# Antibody Fv variants against Serratia DNA polymerase V

The target was DNA polymerase V from Serratia: MARRGEESWAFELARKREPTGRWIITVADFLRELQGVGFDWSPSQANEYIKFYQPTWRLQVEGDYGLNTYYKYSMNQ

The starting Fv, numbered sequentially along each chain, was: VH: QVQLVQSGAEVKKPGASVKVSCKASGYTFTRAYIHWVRQAPGQGLEWMGYIEANVDVTNYHQNFKDRVTMTRDTSISTAYMELSRLRSDDTAVYYCARSPSGGGDDDDDYPWGQGTTVTVSS VL: DIVMSQSPSSLSASVGDRVTITCKSSQSLYLEFRNANALAWYQQKPGKSPKLLIYWASTRESGVPDRFSGSGSGTDFTLTISSLQPEDFATYYCQQDYESYTFGQGTKLEIK

A model of the two together, with the target as the first chain:
Amino acid sequence: MARRGEESWAFELARKREPTGRWIITVADFLRELQGVGFDWSPSQANEYIKFYQPTWRLQVEGDYGLNTYYKYSMNQ
Amino acid sequence: QVQLVQSGAEVKKPGASVKVSCKASGYTFTRAYIHWVRQAPGQGLEWMGYIEANVDVTNYHQNFKDRVTMTRDTSISTAYMELSRLRSDDTAVYYCARSPSGGGDDDDDYPWGQGTTVTVSS
Amino acid sequence: DIVMSQSPSSLSASVGDRVTITCKSSQSLYLEFRNANALAWYQQKPGKSPKLLIYWASTRESGVPDRFSGSGSGTDFTLTISSLQPEDFATYYCQQDYESYTFGQGTKLEIK
Repeated sequence: MARRGEESWAFELARKREPTGRWIITVADFLRELQGVGFDWSPSQANEYIKFYQPTWRLQVEGDYGLNTYYKYSMNQ
Repeated sequence: QVQLVQSGAEVKKPGASVKVSCKASGYTFTRAYIHWVRQAPGQGLEWMGYIEANVDVTNYHQNFKDRVTMTRDTSISTAYMELSRLRSDDTAVYYCARSPSGGGDDDDDYPWGQGTTVTVSS
Repeated sequence: DIVMSQSPSSLSASVGDRVTITCKSSQSLYLEFRNANALAWYQQKPGKSPKLLIYWASTRESGVPDRFSGSGSGTDFTLTISSLQPEDFATYYCQQDYESYTFGQGTKLEIK
């Protein structure tokens, strides 16, 4: 499997669990955490990462300038 | 150094289920993805899916999503793969493999388990 | 799924030879966020688990001898062993890490 770098760690730091058990992530928070680990990504790069390396996450809201919000439920099956 | 140690060989009848364990030793079990890959005798490698060790989030290959369940128990640093409704063409060696997520002392390691042979015969 | 086609299916070579193994994907593996192609190469010896050699098409994993190198982009990729050693007898697999993580069918390398 491909080495997942600190971008995957930034994603883990940026996601938040809601009281309903749903996970959410905003691209704004993801970009902020990415800066914290040394990546200066665009919203386009962040959305590409999510599409291909976080494919179980669903688009909730398309934000201005690609600052999208994604959600996922835990699959406890 | 991270090591993955898998449970022992299994012999099953068609229609049964098997649950293979993969125990990690290392500081950052919850900071990794655990992939499951199988190999039928004399055949190539087949990716089945992964589980994120930190949370109960999975990604299954389409061919297995109706029959496979991947879980983990972070208290004992162990991932599990359960395959149900077994048939003879599920006979294979099942491997777990770690994909690091960044951070921590052992993030550069890509260990594979030693493999677990599952034989499905009537 | 992305189909990964390796060639050749098997080959024989002598110690000291330069060996090339190719891998073609049914679609581009390029990812902008990484500015790299999501392709890995593995070595597997009989009775053993696979060992990662190359990731992101050309980055060598730690502890892998520098006689192993990866190249290519888009859909066409190559693993090169610059001076074949006796311990390089193995089957080699490419794997796409773009989506669904499919493997090539393998290339069996035999040492004369």

All structures, and all gains and losses described here, were computed rather than measured.

## Heavy Y33N + Y50F

Heavy Y33N + Y50F came out behind the starting design in the prediction. Heavy Tyr33 had rested against target Arg4, while heavy Tyr50 only grazed the target. The variant could not be placed reliably, so the lost Tyr33 ring was only a plausible cause.

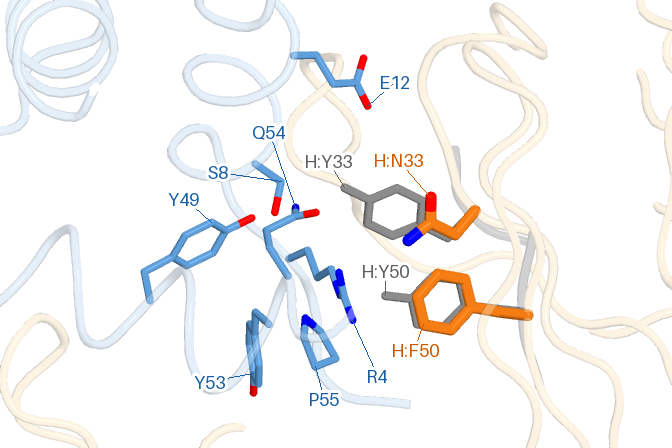
Heavy Y33N + Y50F is overlaid on the earlier pose near target Arg4 and Tyr53, with old side chains gray, new ones orange and target residues blue. Each close-up shows one of several predicted models, with close polar atoms joined by dashes; only those that persist from model to model count as bonds in the text.

## Heavy R31E + P100L

Predicted binding was weaker with heavy R31E + P100L. Heavy Arg31 had lain against target Trp9, and heavy Pro100 had brushed target Arg4. No dependable pose emerged, but glutamate generally suits an aromatic face less well than arginine.

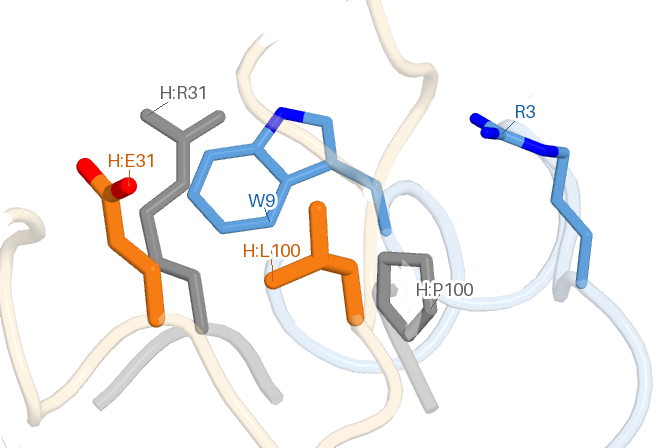
Heavy R31E + P100L is shown with target Arg3 and Trp9.

## Heavy R31I + S101R

Heavy R31I + S101R also fell behind in the prediction. Both original residues had engaged target Trp9, heavy Ser101 through a hydrogen bond between backbones. A bulky arginine might have disturbed that close approach, although the new geometry was uncertain.

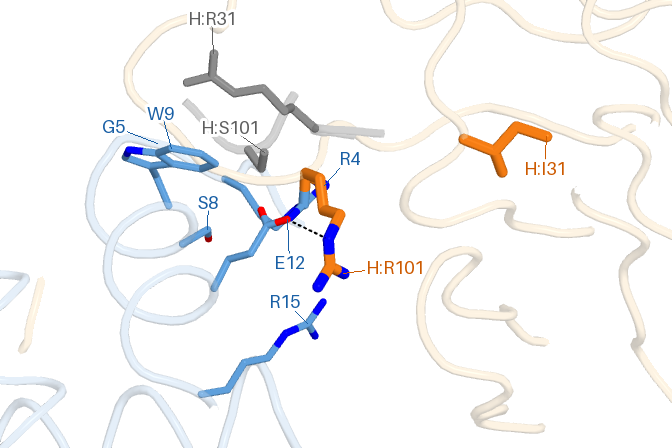
Heavy R31I + S101R appears beside target Trp9 and Glu12.

## Light Q95I + D97L

Light Q95I + D97L weakened predicted binding. Light Gln95 and Asp97 had hydrogen-bonded to the backbone of target Met1 and Ala2, respectively. Aliphatic side chains cannot make such bonds, but without a reliable pose neither mutation could be singled out.

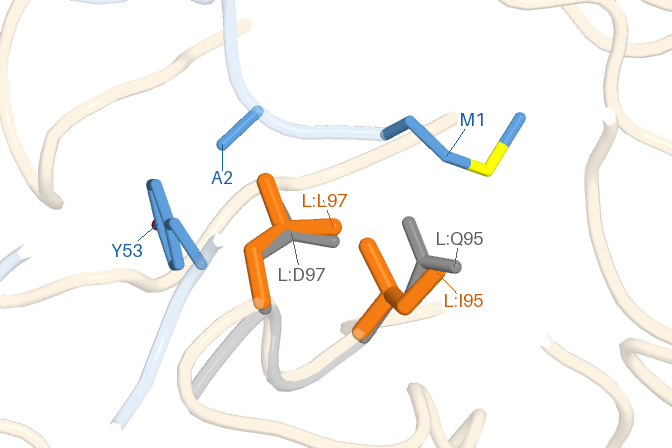
Light Q95I + D97L is overlaid on the earlier pose near target Met1, Ala2 and Tyr53.

## Heavy D56R + Y110F

The prediction put heavy D56R + Y110F behind the starting design. Heavy Asp56 had been peripheral, whereas heavy Tyr110 had hydrogen-bonded to the target backbone from Ala2 to Arg4. Removing its hydroxyl without supplying another polar group may have hurt, though the variant's placement was unresolved.

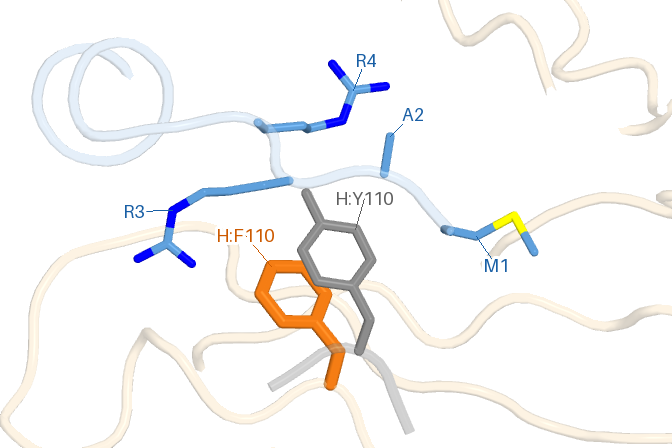
Heavy Y110F is shown with target Met1 through Arg4.

## Heavy V55I + Y110D

Heavy V55I + Y110D came out ahead in the prediction and became the current lead. Heavy Ile55 kept valine's packing against target Arg15 and Trp23. Heavy Asp110 exchanged tyrosine's contacts for a salt bridge with target Arg3, whose backbone lost a hydrogen bond from light Trp56. Charge pairing, fuller packing or both probably outweighed the losses.

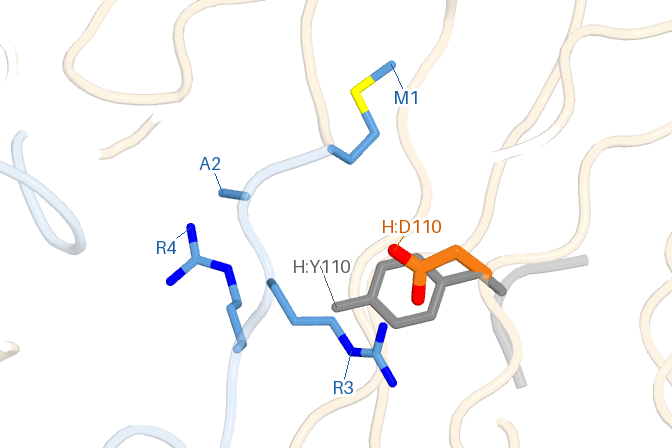
Heavy Y110D appears beside target Met1 through Arg4.

## Heavy V57W + P100E

With heavy V57W + P100E, predicted binding was far weaker than the current lead's. Heavy Val57 had packed against target Lys72, and heavy Pro100 had skimmed target Arg3 and Arg4. Tryptophan may have been too large, or losing proline may have loosened CDR-H3; no trustworthy pose settled the question.

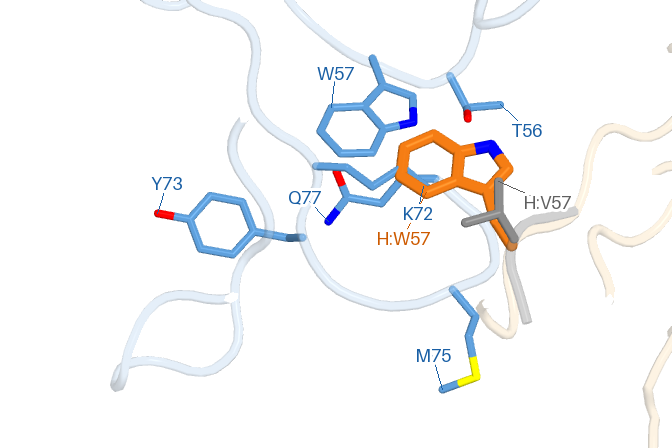
Heavy V57W is overlaid on the earlier pose near target Trp57 and Lys72.

## Heavy V57I + light Q95V

Heavy V57I + light Q95V strengthened predicted binding, and both mutations were carried forward. Heavy Ile57 reached target Trp57 as well as Lys72. Light Val95 gave up glutamine's hold on target Met1, and light Tyr42 and Asp97 lost hydrogen bonds to the target's N-terminal backbone. Met1 instead met heavy Ala97, Arg98 and Asp110, suggesting that the heavy chain compensated.

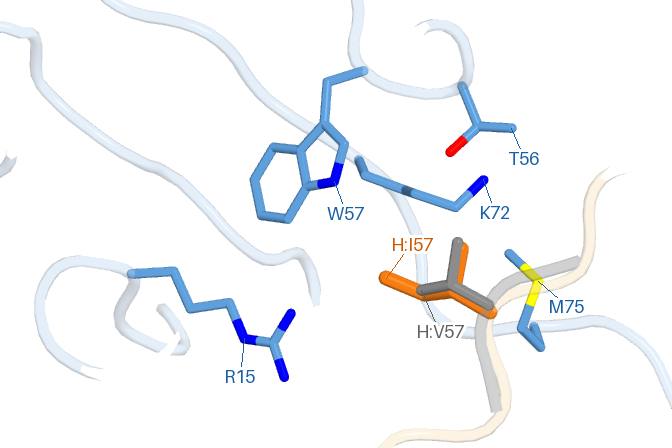
Heavy V57I is shown with target Trp57 and Lys72.

## Light F33Y + A38W

Light F33Y + A38W came out far behind in the prediction. Light Phe33 had nestled among target Trp41, Gln45, Glu48, Tyr49 and Tyr53, with light Ala38 just reaching Tyr53. The pose shifted, leaving light Tyr33 on target Val37 and light Trp38 on target Glu6. The aromatic patch may have lacked room for the hydroxyl, the indole or both.

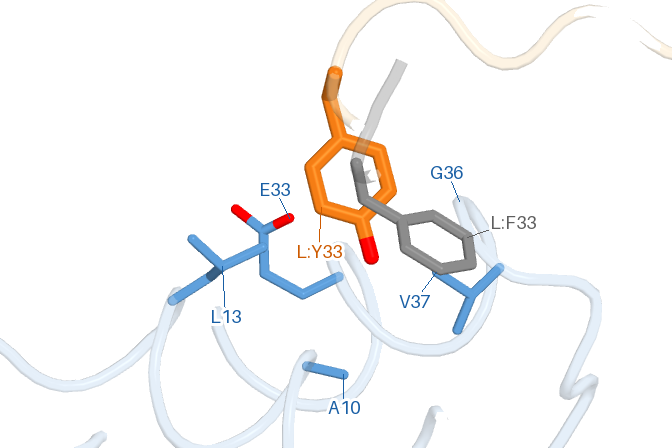
Light F33Y appears near target Val37, with the old binder overlaid on the new pose.

## Heavy S101G + light D97Q

Predicted binding weakened with heavy S101G + light D97Q. Heavy Gly101 lost serine's hydrogen bonds to target Trp9 and Glu12, perhaps through greater flexibility and the missing hydroxyl. Light Gln97 kept its backbone bond to target Tyr53 but lacked aspartate's packing against target Arg3. Either mutation could have contributed.

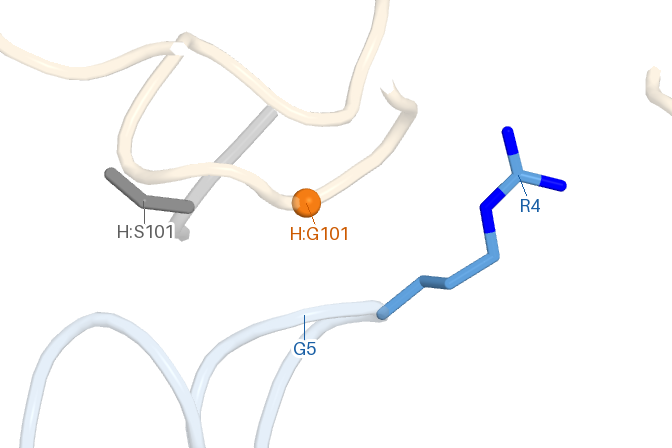
Heavy S101G appears near target Arg4 and Gly5, with the old binder overlaid on the new pose.

## Heavy I55Y + light E99P

Heavy I55Y + light E99P trailed the current lead by a wide margin in the prediction. Heavy Ile55 had leaned on target Arg15 and Trp23, and light Glu99 on target Phe52. The new arrangement was uncertain, but tyrosine could have crowded its site and proline could have distorted CDR-L3.

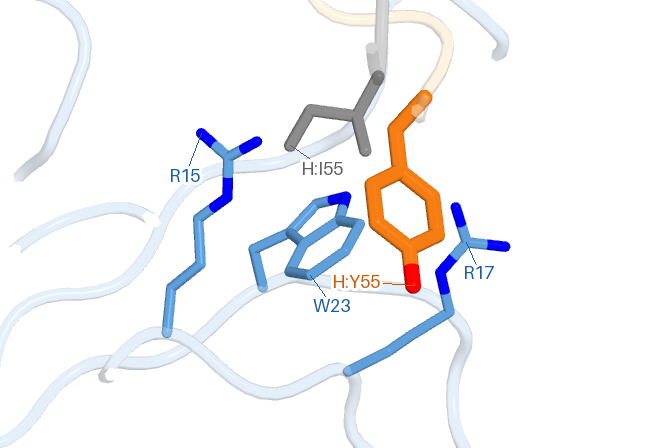
Heavy I55Y is shown with target Arg15, Arg17 and Trp23.

## Heavy E52K + light Y98E

Heavy E52K + light Y98E gave far weaker predicted binding. Heavy Glu52 had formed a salt bridge with target Arg15, despite nearby target Glu12, and light Tyr98 had contacted target Phe52. Lysine might have repelled Arg15, and glutamate might have suited Phe52 poorly, though no reliable pose confirmed either.

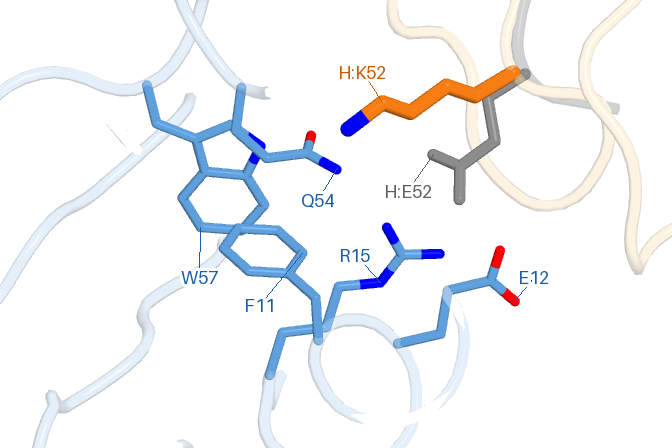
Heavy E52K is overlaid on the earlier pose near target Glu12 and Arg15.

## Light Y98E + Y101F

In this trial, light Y98E + Y101F landed far behind in the prediction. The pose moved, and light Glu98 left target Phe52 for a backbone hydrogen bond to target Arg3. Light Phe101 still touched target Met1 and Arg3 but lost tyrosine's hydrogen bond. Y98E had now accompanied two large setbacks, implicating it without isolating it.

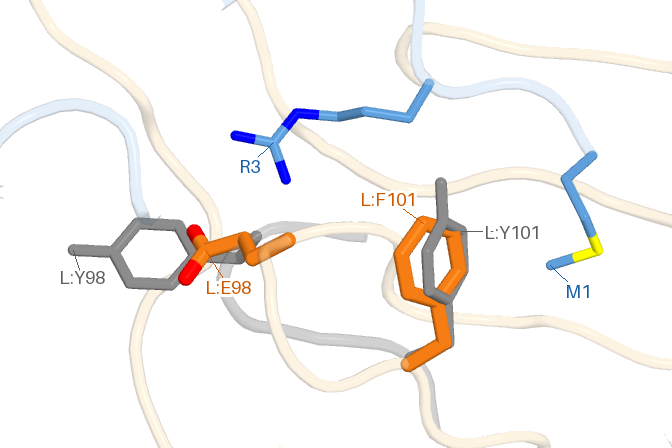
Light Y98E + Y101F appears near target Met1 and Arg3, with the old binder overlaid on the new pose.

## Light D97E + Y98K

Predicted binding was stronger with light D97E + Y98K, which became the current lead. Light Glu97 kept the bond to target Tyr53 and, perhaps through its extra length, packed against target Ala2 and hydrogen-bonded to its backbone. Light Lys98 stayed on target Phe52, so that contact needed no ring. Light Tyr42 regained target Met1, while heavy Ala97 and Arg98 released it and heavy Ile57 left target Trp57.

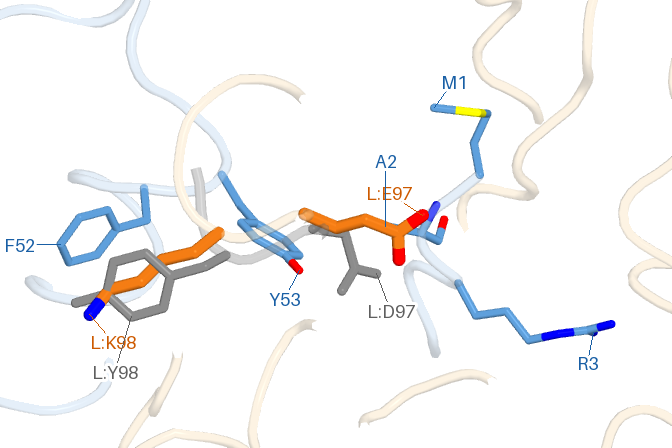
Light D97E + Y98K is shown with target Ala2, Phe52 and Tyr53.

## Heavy I55Y + light E97D

The prediction placed heavy I55Y + light E97D far behind. Light Asp97 preserved glutamate's contacts, but heavy Tyr55 moved from target Arg15 and Trp23 to Glu12, and heavy Glu52 lost its salt bridge. Together with the earlier I55Y trial, this made tyrosine the likelier cause.

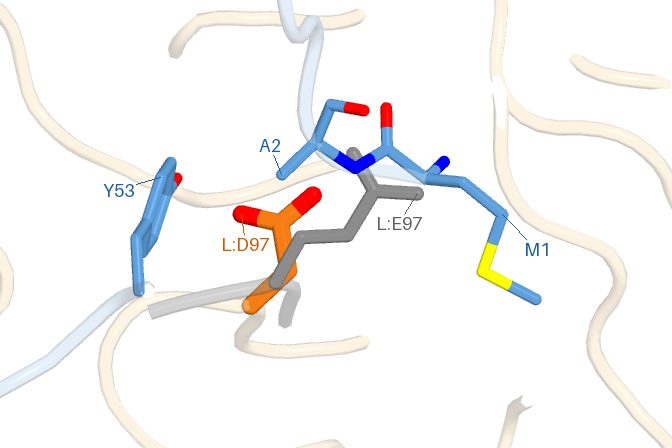
Light E97D appears beside target Met1, Ala2 and Tyr53.

## Heavy E52N + G102Y

Heavy E52N + G102Y weakened predicted binding. Both new residues hydrogen-bonded to target Glu12, and heavy Tyr102 packed along the target helix at Ser8, Trp9 and Glu12, where glycine had made little contact. However, the salt bridge to target Arg15 and heavy Ser101's hydrogen bonds disappeared, apparently costing more than the additions supplied.

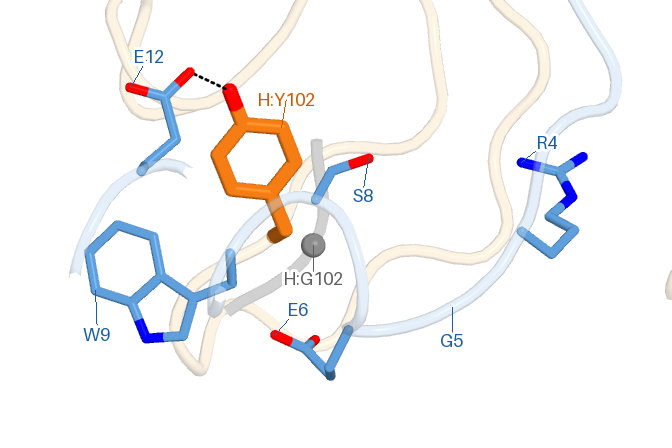
Heavy G102Y is shown with target Ser8, Trp9 and Glu12.

## Heavy G102L + light E97W

Predicted binding was far weaker with heavy G102L + light E97W. Heavy Leu102, like glycine, hardly met the target, and light Trp97 kept its backbone bond to target Tyr53 but lost target Ala2. Heavy Arg31 and Ser101 also released target Trp9, suggesting that added bulk displaced useful neighbors.

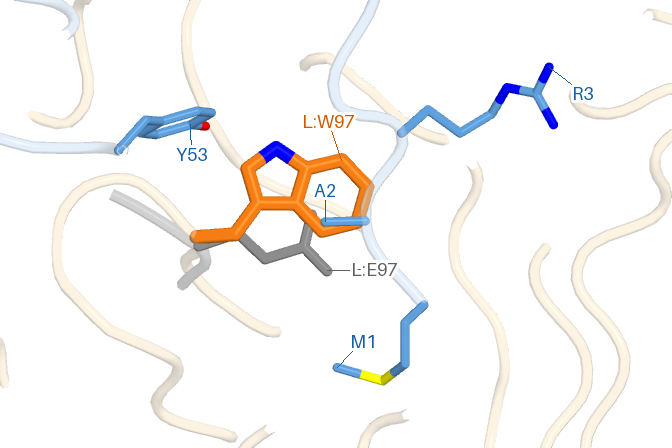
Light E97W appears beside target Ala2 and Tyr53.

## The final design and the target's preferences

The best design combined heavy V55I + V57I + Y110D with light Q95V + D97E + Y98K. It came out far ahead of the start in the prediction, with a confidently modelled interface.

Its sequence was: VH: QVQLVQSGAEVKKPGASVKVSCKASGYTFTRAYIHWVRQAPGQGLEWMGYIEANIDITNYHQNFKDRVTMTRDTSISTAYMELSRLRSDDTAVYYCARSPSGGGDDDDDDPWGQGTTVTVSS VL: DIVMSQSPSSLSASVGDRVTITCKSSQSLYLEFRNANALAWYQQKPGKSPKLLIYWASTRESGVPDRFSGSGSGTDFTLTISSLQPEDFATYYCVQEKESYTFGQGTKLEIK

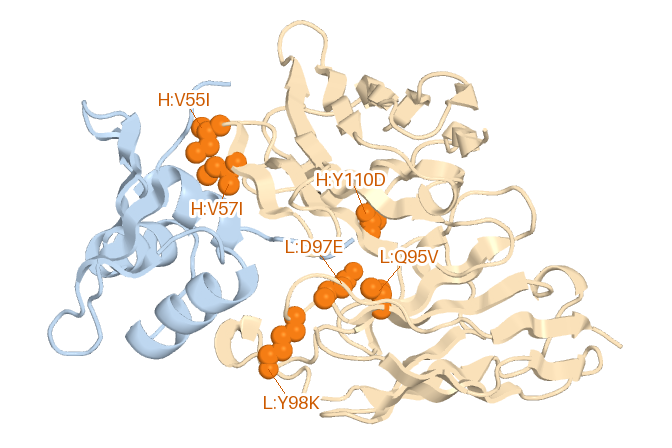
The final complex shows the target in pale blue, the binder in pale orange and the mutated side chains as orange spheres.

The predictions favored polar partners for the target's N-terminal backbone, supplied by heavy Asp110 and light Tyr42 and Glu97, with heavy His35, heavy Trp112 and light Tyr101 packed around target Met1. At the target's aromatic patch, they favored nonpolar light Leu31 and Phe33, plus a light residue 98 able to lie against target Phe52, such as lysine or tyrosine.

Elsewhere, the preferred designs kept heavy Arg31 and small, polar Ser101 at target Trp9, acidic heavy Glu52 at target Arg15, and medium-sized aliphatic side chains at heavy 55 and 57. The predictions argued against large aromatics at those two positions, bulk at heavy 102 or light 38, hydrophobic residues at light 97 and glutamate at light 98. Because every trial paired two mutations, these single-position preferences remained inferences.